# Tuning a minibinder against THEM4

The starting design is a 66-residue minibinder that lays three β-strands against its target, the acyl-coenzyme A thioesterase THEM4 from Rubrivirga.

Starting design: GKFRVIVIILFKEPDGKPNAEILNVDEKSKEDAMRKAQKEMEEAVEEMRKEGKEIKKTAKILFPVR

Target: MDLAPEPGWTPLTPFWEALGTRSFVSSDADGDRLRVRYFSDEDGGTWARAVFGPGAEGPPGHVHGGALAALLDEAMGMAALSTGRVCVAGRIEVDFRSMVRLGEVVTVELALGEATPKKVPVTATLRRPGGATACEATGLFVDIGTDRLGRAAEAAGL

A model of the two together, with the target as the first chain:
């Protein structure tokens, strides 16, 4: 309830939920580290809404920079998936502009760059309540191919 | 806008090697995308079984897309 979509947003099922597996980032059963929901807007853009709890503390009362980076990595991967490819991050780069308080609901806007056959560039902007940008990220996501996907899934017990 | 369904099929080759198949289905409506994705998945699974492949898991993921 408290990570409500904007009007016109459609909730997305995360890749790992669809496969019945877990994400280090978003599969937090107790919810004390991170709760996140992913959405698509009417134009096909990808969005996330998230709130970090005490388990994600870095600076006192604020979200650890690594936790912010983990959310951005996962969210950019969700955006890359919308191109019909299963990807892993080849590189991510995060610029931290301001701190985020524990308990603040943040919004992440994702944008796809110009893709090549195997690579999908993605950018992410994380905004605090009120619209101020706290973090920006870029990532280059690499299509892993079907036989690597099969091997990874077997390693995960599928 | 339109809708994309990504179908993932996890399977083992006849020699036991793990592998996967990915199908992408785009349609103008959510209902048509899901219906076509289900049909294409079922056809692929049937062909894989005829080839001696062992289906381990299937999943469908819906995206509204541009």
């Amino acid at each position: 309830m408290d990570l409500a979509p904007e009007p016109g947003w459609t909730p997305l099922t995360p890749f790992w939920e669809a496969l019945g597996t877990r994400s280090f980032v978003s599969s937090d059963a107790d919810g004390d580290r991170l709760r996140v929901r992913y959405f698509s807007d009417e134009d096909g853009g990808t969005w996330a809404r998230a709130v970090f709890g005490p388990g994600a503390e870095g600076p006192p009362g604020h979200v650890h920079g690594g936790a912010l980076a983990a959310l951005l990595d996962e969210a950019m991967g969700m955006a890359a998936l919308s191109t019909g490819r299963v990807c892993v991050a080849g590189r991510i780069e995060v610029d931290f502009r301001s701190m985020v308080r524990l308990g603040e609901v943040v919004t992440v806007e994702l944008a796809l760059g110009e893709a090549t056959p195997k690579k999908v560039p993605v950018t992410a902007t994380l905004r605090r309540p009120g619209g101020a940008t706290a973090c920006e990220a870029t990532g280059l996501f690499v299509d892993i191919g079907t036989d690597r996907l099969g091997r990874a899934a077997e390693a995960a017990g599928l | 806008g339109k809708f994309r369904v990504i179908v993932i099929i996890l399977f083992k080759e006849p020699d036991g090697k793990p592998n996967a198949e990915i199908l992408n289905v785009d349609e103008k409506s959510k209902e048509d995308a899901m219906r076509k994705a289900q049909k294409e998945m079922e056809e692929a699974v049937e062909e894989m079984r005829k080839e001696g492949k062992e289906i381990k898991k299937t999943a469908k993921i819906l995206f509204p897309v541009r």

On the binder's first strand, I6, I8 and L10 meet target L81, F15 and A153, respectively. The second strand follows the target helix from T146 to E154, with a backbone-to-backbone hydrogen bond between binder A20 and target T146. The third crosses target A18 and F15 and reaches S40.

All structures and outcomes here come from computation rather than measurement. Each new design alters the best binder so far, called the working design.

## 1. R66P

Does R66P reduce binding to the target? No, predicted binding holds. The binder's last residue sits in a loop and only grazes target D43 and G44, as either arginine or proline, so there seems little to lose. The substitution is not kept.

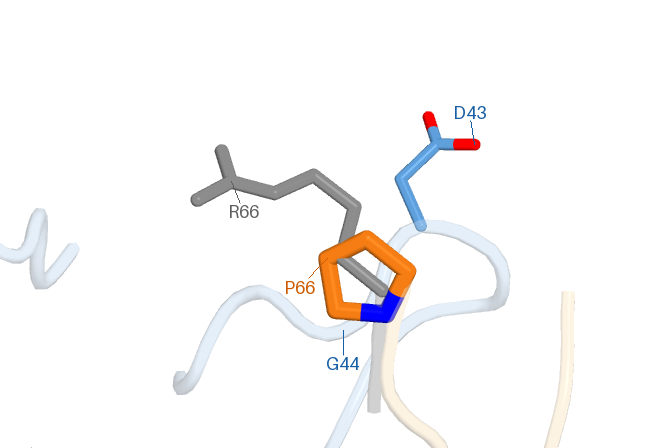
R66P beside target D43 and G44, with the old side chain gray, the new one orange and target residues blue. Dashes in these pictures mark polar contacts in a single prediction; the text follows the consensus of the predictions, so the two can differ.

## 2. K17E

Does K17E improve binding, or is it a liability? Neither; it is predicted to be neutral. This second-strand lysine has no steady partner. Glutamate could attract target R151 but only brushes it, and K17 stays.

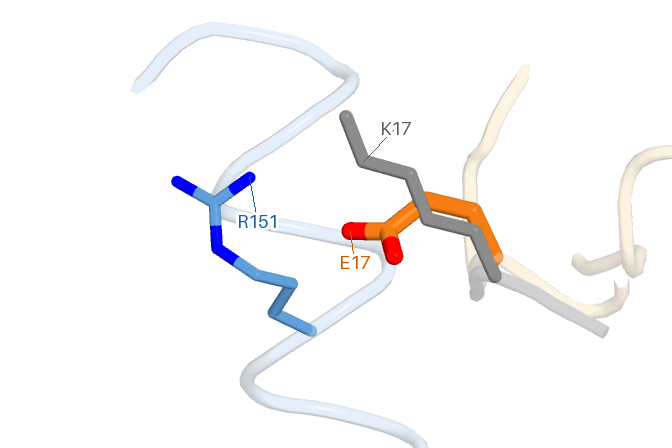
K17E near target R151.

## 3. P18K and N19D

Is the design with P18K and N19D better, worse or the same for binding? Worse, the model predicts. On the second strand, binder P18 rests against target G150, R151 and E154, while N19 hydrogen-bonds to the backbone of target D147. The altered binder cannot be placed reliably, so its contacts offer no explanation. Both substitutions are dropped.

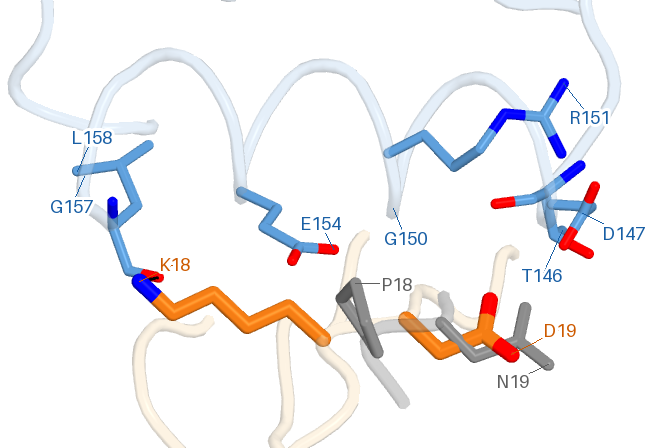
P18K and N19D with target D147, G150, R151 and E154.

## 4. F63S

Does F63S weaken binding? No, modelled binding is about the same. The third-strand phenylalanine lies against target L12, M78, L81 and S82. Serine gives up that packing but hydrogen-bonds to the backbone of S82, which may compensate. The working design keeps F63.

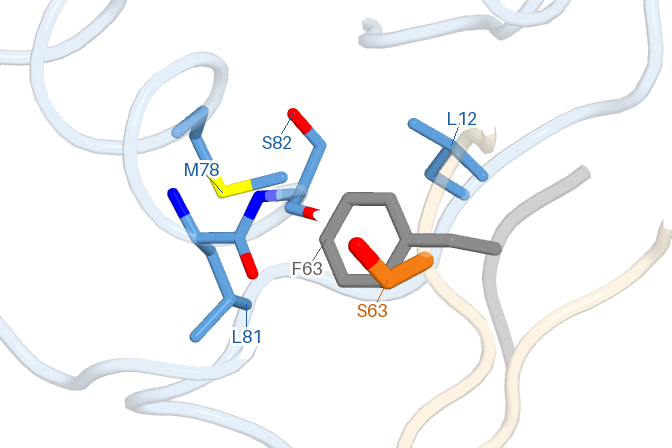
F63S among target L12, M78, L81 and S82.

## 5. K12G

Is K12G a help or a liability? Neither, according to the prediction. Glycine removes the first strand's salt bridge to target E154 and puts nothing in its place, suggesting that this charge pair contributes little. K12 remains.

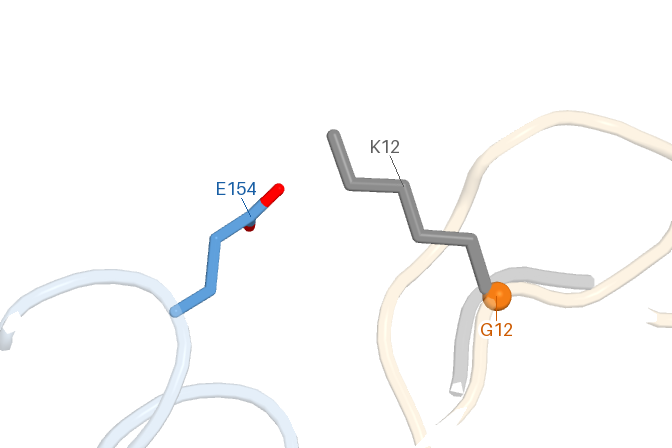
K12G opposite target E154.

## 6. N19D and E21S

With N19D and E21S, is binding better, worse or the same? It is predicted to be the same. Aspartate loses binder N19's hydrogen bond to target D147, while binder position 21 only skims target T146 either way. Neither substitution is kept, but the tolerance of N19D here points to P18K, or its pairing with N19D, as the problem in design 3.

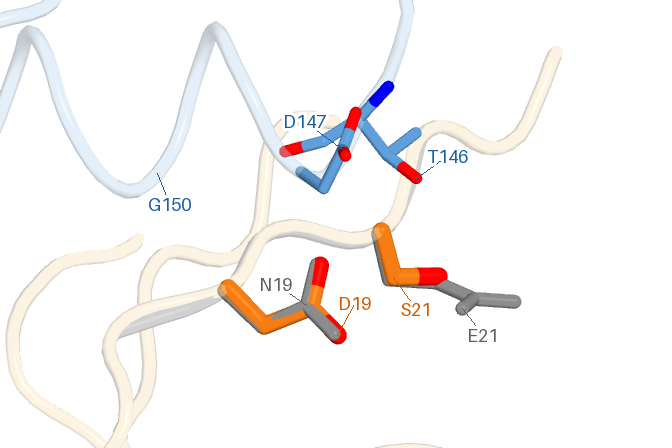
N19D and E21S alongside target T146, D147 and G150.

## 7. P64R

Does P64R reduce binding? No, it greatly increases predicted binding. At the end of the third strand, proline touches target T10 and S40. Arginine keeps the backbone hydrogen bond to S40 and lies along target S40, D41 and E42.

A long, positive side chain plausibly suits this acidic stretch, although no salt bridge appears. The gain comes despite lost contacts elsewhere, including binder I6's packing against target L81. This becomes the working design.

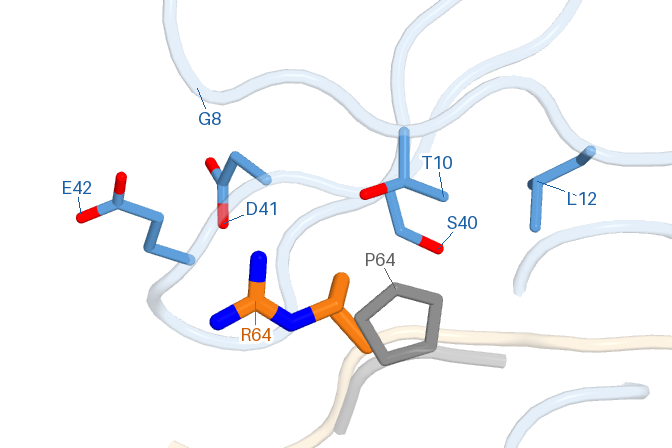
P64R with target T10, S40, D41 and E42.

## 8. P18G and F63S

Do P18G and F63S improve binding, or are they a liability? Neither; the pair is computed to be neutral. Glycine trades proline's packing for a backbone hydrogen bond to target E154, and serine hardly reaches target L12, S40 and S82. Binder K12 loses its salt bridge, but binder I6 and N24 gain contacts with target L81 and G84, perhaps balancing the losses. Neither substitution carries forward.

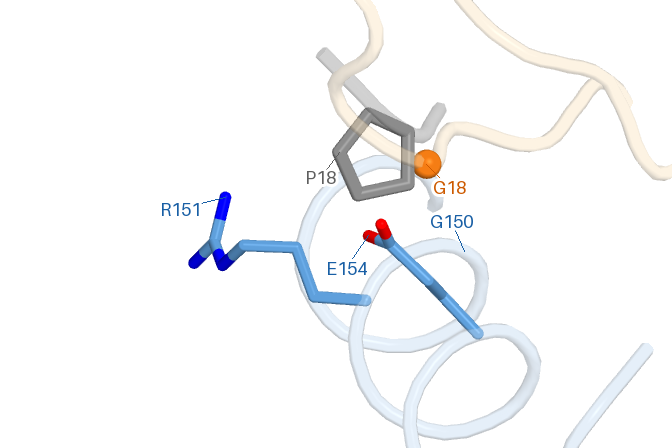
P18G beside target G150, R151 and E154.

## 9. P18Q

Is P18Q better than the working design, worse or the same? The same, in the prediction. Glutamine leaves target G150 and R151, still touches E154 and hydrogen-bonds to the backbone of target L158. Binder K12's salt bridge again disappears without apparent cost. P18 stays, though its ring looks dispensable.

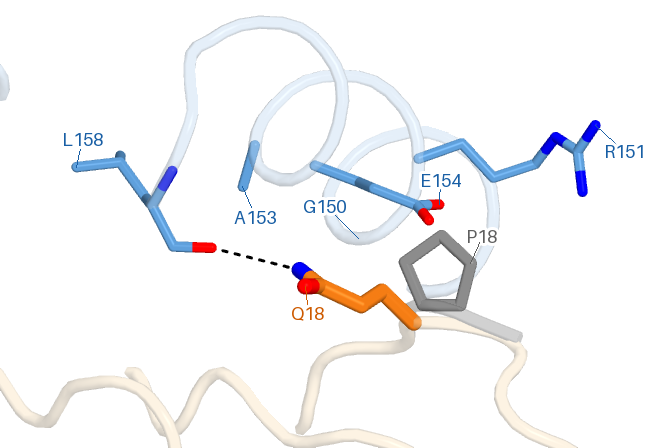
P18Q with target G150, R151, E154 and L158.

## 10. I8M and A20Q

Do I8M and A20Q reduce binding? Yes, predicted binding falls sharply. In the working design, binder I8 meets target F15, and binder A20 nestles against target T146 and L149. The model finds no dependable placement for the new design. Glutamine may be too large where the backbones approach so closely, but I8M could also be responsible. Both are discarded.

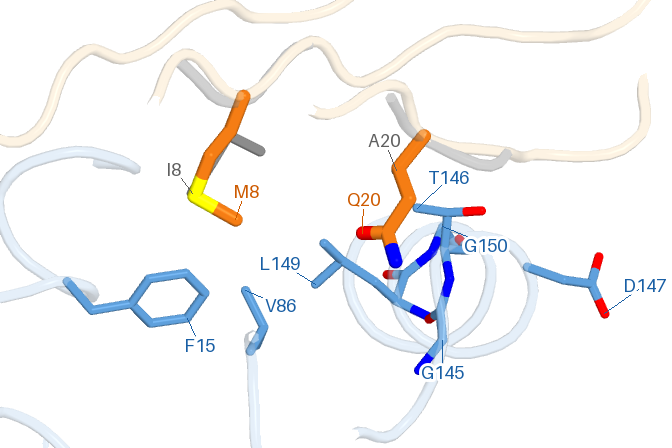
I8M and A20Q, laid onto the earlier design's pose, near target F15, T146 and L149.

## 11. I6M

Does I6M help binding or hurt it? It improves predicted binding. In the working design, this first-strand isoleucine only grazes target L81 and G84. Methionine settles against both and against target R85, probably because its longer, flexible chain reaches further. Binder R4 and N24 also regain hydrogen bonds to the target backbone at T83 and G84. I6M joins P64R in the working design.

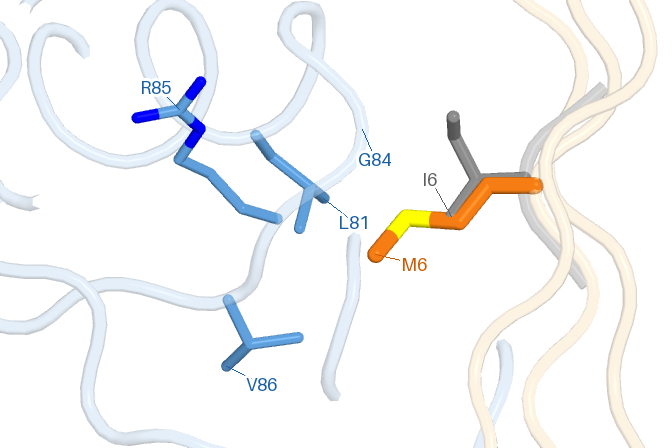
I6M against target L81, G84, R85 and V86.

## 12. R4N and A20I

Is the design with R4N and A20I better, worse or the same? Far worse for predicted binding. Binder R4 had hydrogen-bonded to the backbone of target S82 and T83, and binder A20 to target T146; the new design's placement is too uncertain to compare. Asparagine may fall short, or isoleucine may crowd the backbone pairing. Neither effect is isolated, and neither substitution is kept.

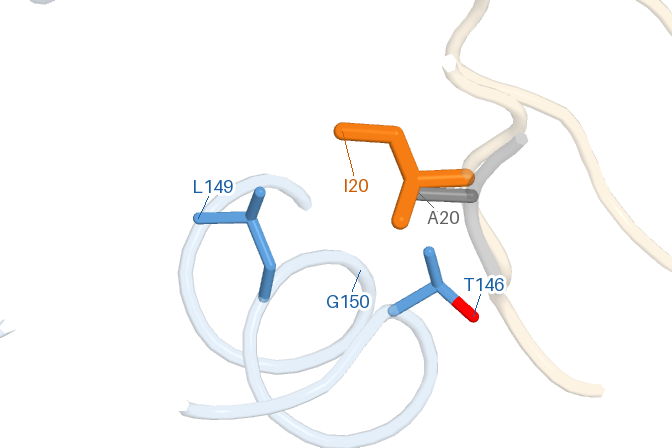
A20I next to target T146, L149 and G150.

## 13. N19R

Does N19R weaken binding? Yes, modelled binding drops. Arginine replaces a hydrogen bond to the backbone of target D147 with a salt bridge to its side chain. Next door, however, binder A20 loses its hydrogen bonding to target T146, which may outweigh the new attraction. N19 stays.

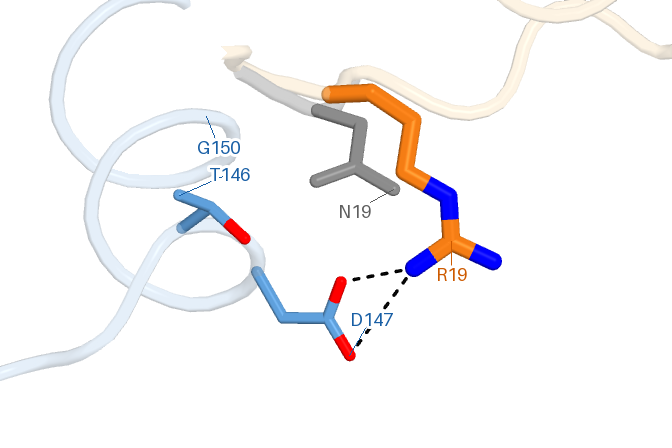
N19R with target T146, D147 and G150.

## 14. L10M and I22F

Are L10M and I22F an improvement or a liability? A large liability, the model predicts. Methionine keeps target A153 but loses L158, while phenylalanine keeps target T146 but loses L149. Binder I8 picks up target L19, yet binder A20 loses its backbone pairing with T146. The new shapes may shift the second strand, though the blame cannot be divided. Both are dropped.

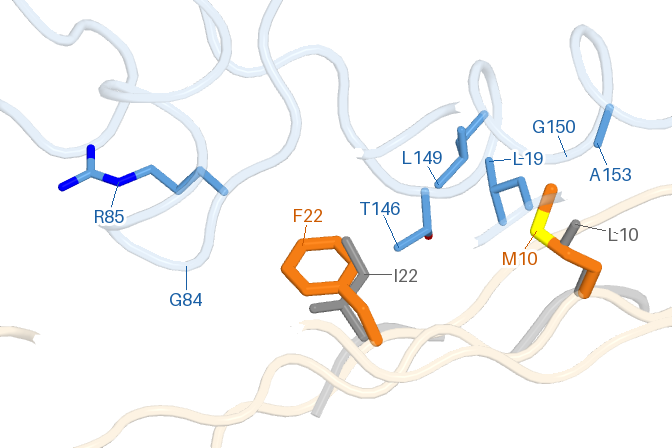
L10M and I22F near target T146, L149 and A153.

## 15. F3W and I61L

With F3W and I61L, is binding better, worse or the same? It is predicted to be better. On the first strand, tryptophan's larger ring reaches target T10, where phenylalanine had no steady contact. On the third, leucine retains isoleucine's contacts with target F15 and A18 and adds T13 and L81. Either gain in packing could explain the result, and both substitutions enter the working design.

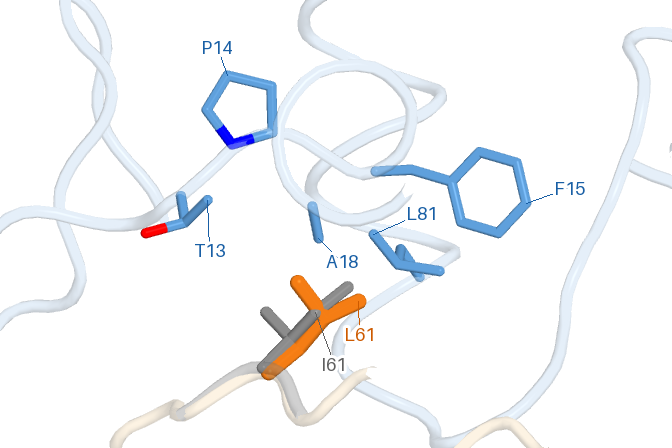
I61L among target T13, F15, A18 and L81.

## 16. F63L

Does F63L reduce binding? Yes, it lowers predicted binding. Leucine keeps target S82 but loses L12 and L81, and binder L61 also parts from L81. Lost packing is an incomplete explanation, since the smaller serine is tolerated here in earlier designs. F63 stays.

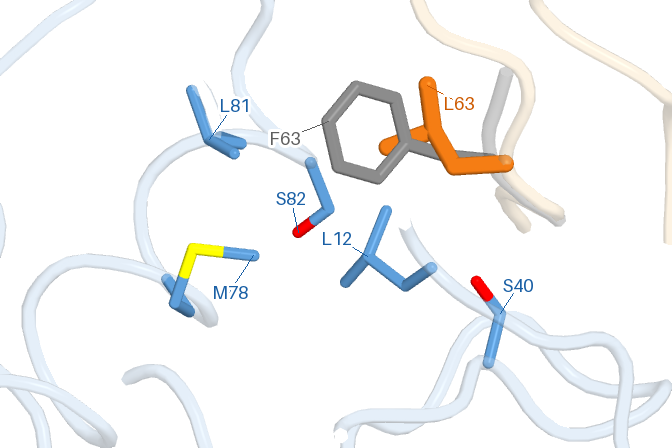
F63L with target L12, L81 and S82.

## What this target wants

The best design overall is design 15, which carries F3W, I6M, I61L and P64R. It is predicted to bind far better than the starting design, and its interface is modelled with confidence.

Final design: GKWRVMVIILFKEPDGKPNAEILNVDEKSKEDAMRKAQKEMEEAVEEMRKEGKEIKKTAKLLFRVR

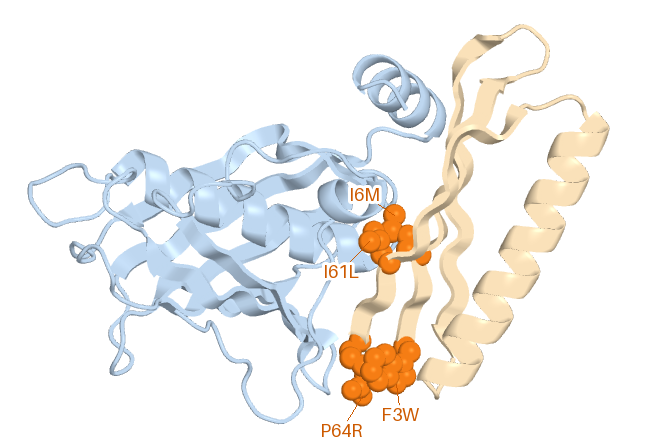
The final complex, with the target pale blue, the binder pale orange and side chains that differ from the start as orange spheres.

The predictions favor arginine at binder position 64, beside target S40 to E42, and methionine at position 6, against target L81, G84 and R85. Each helps as a single substitution, whereas binder W3 and L61 are supported only as a pair.

They also favor preserving the backbone pairing of binder A20 with target T146, along with nonpolar binder residues I8, L10 and I22. A small side chain at position 20 looks safest, although larger ones appear only alongside other substitutions. Phenylalanine remains a sound choice at 63.

The binder's K12 salt bridge appears optional, and its positions 17, 18 and 66 tolerate some change. The predictions argue against N19R, F63L and the pairs P18K/N19D, I8M/A20Q, R4N/A20I and L10M/I22F. Overall, they favor side chains that extend the packing while leaving the second strand's backbone bond intact.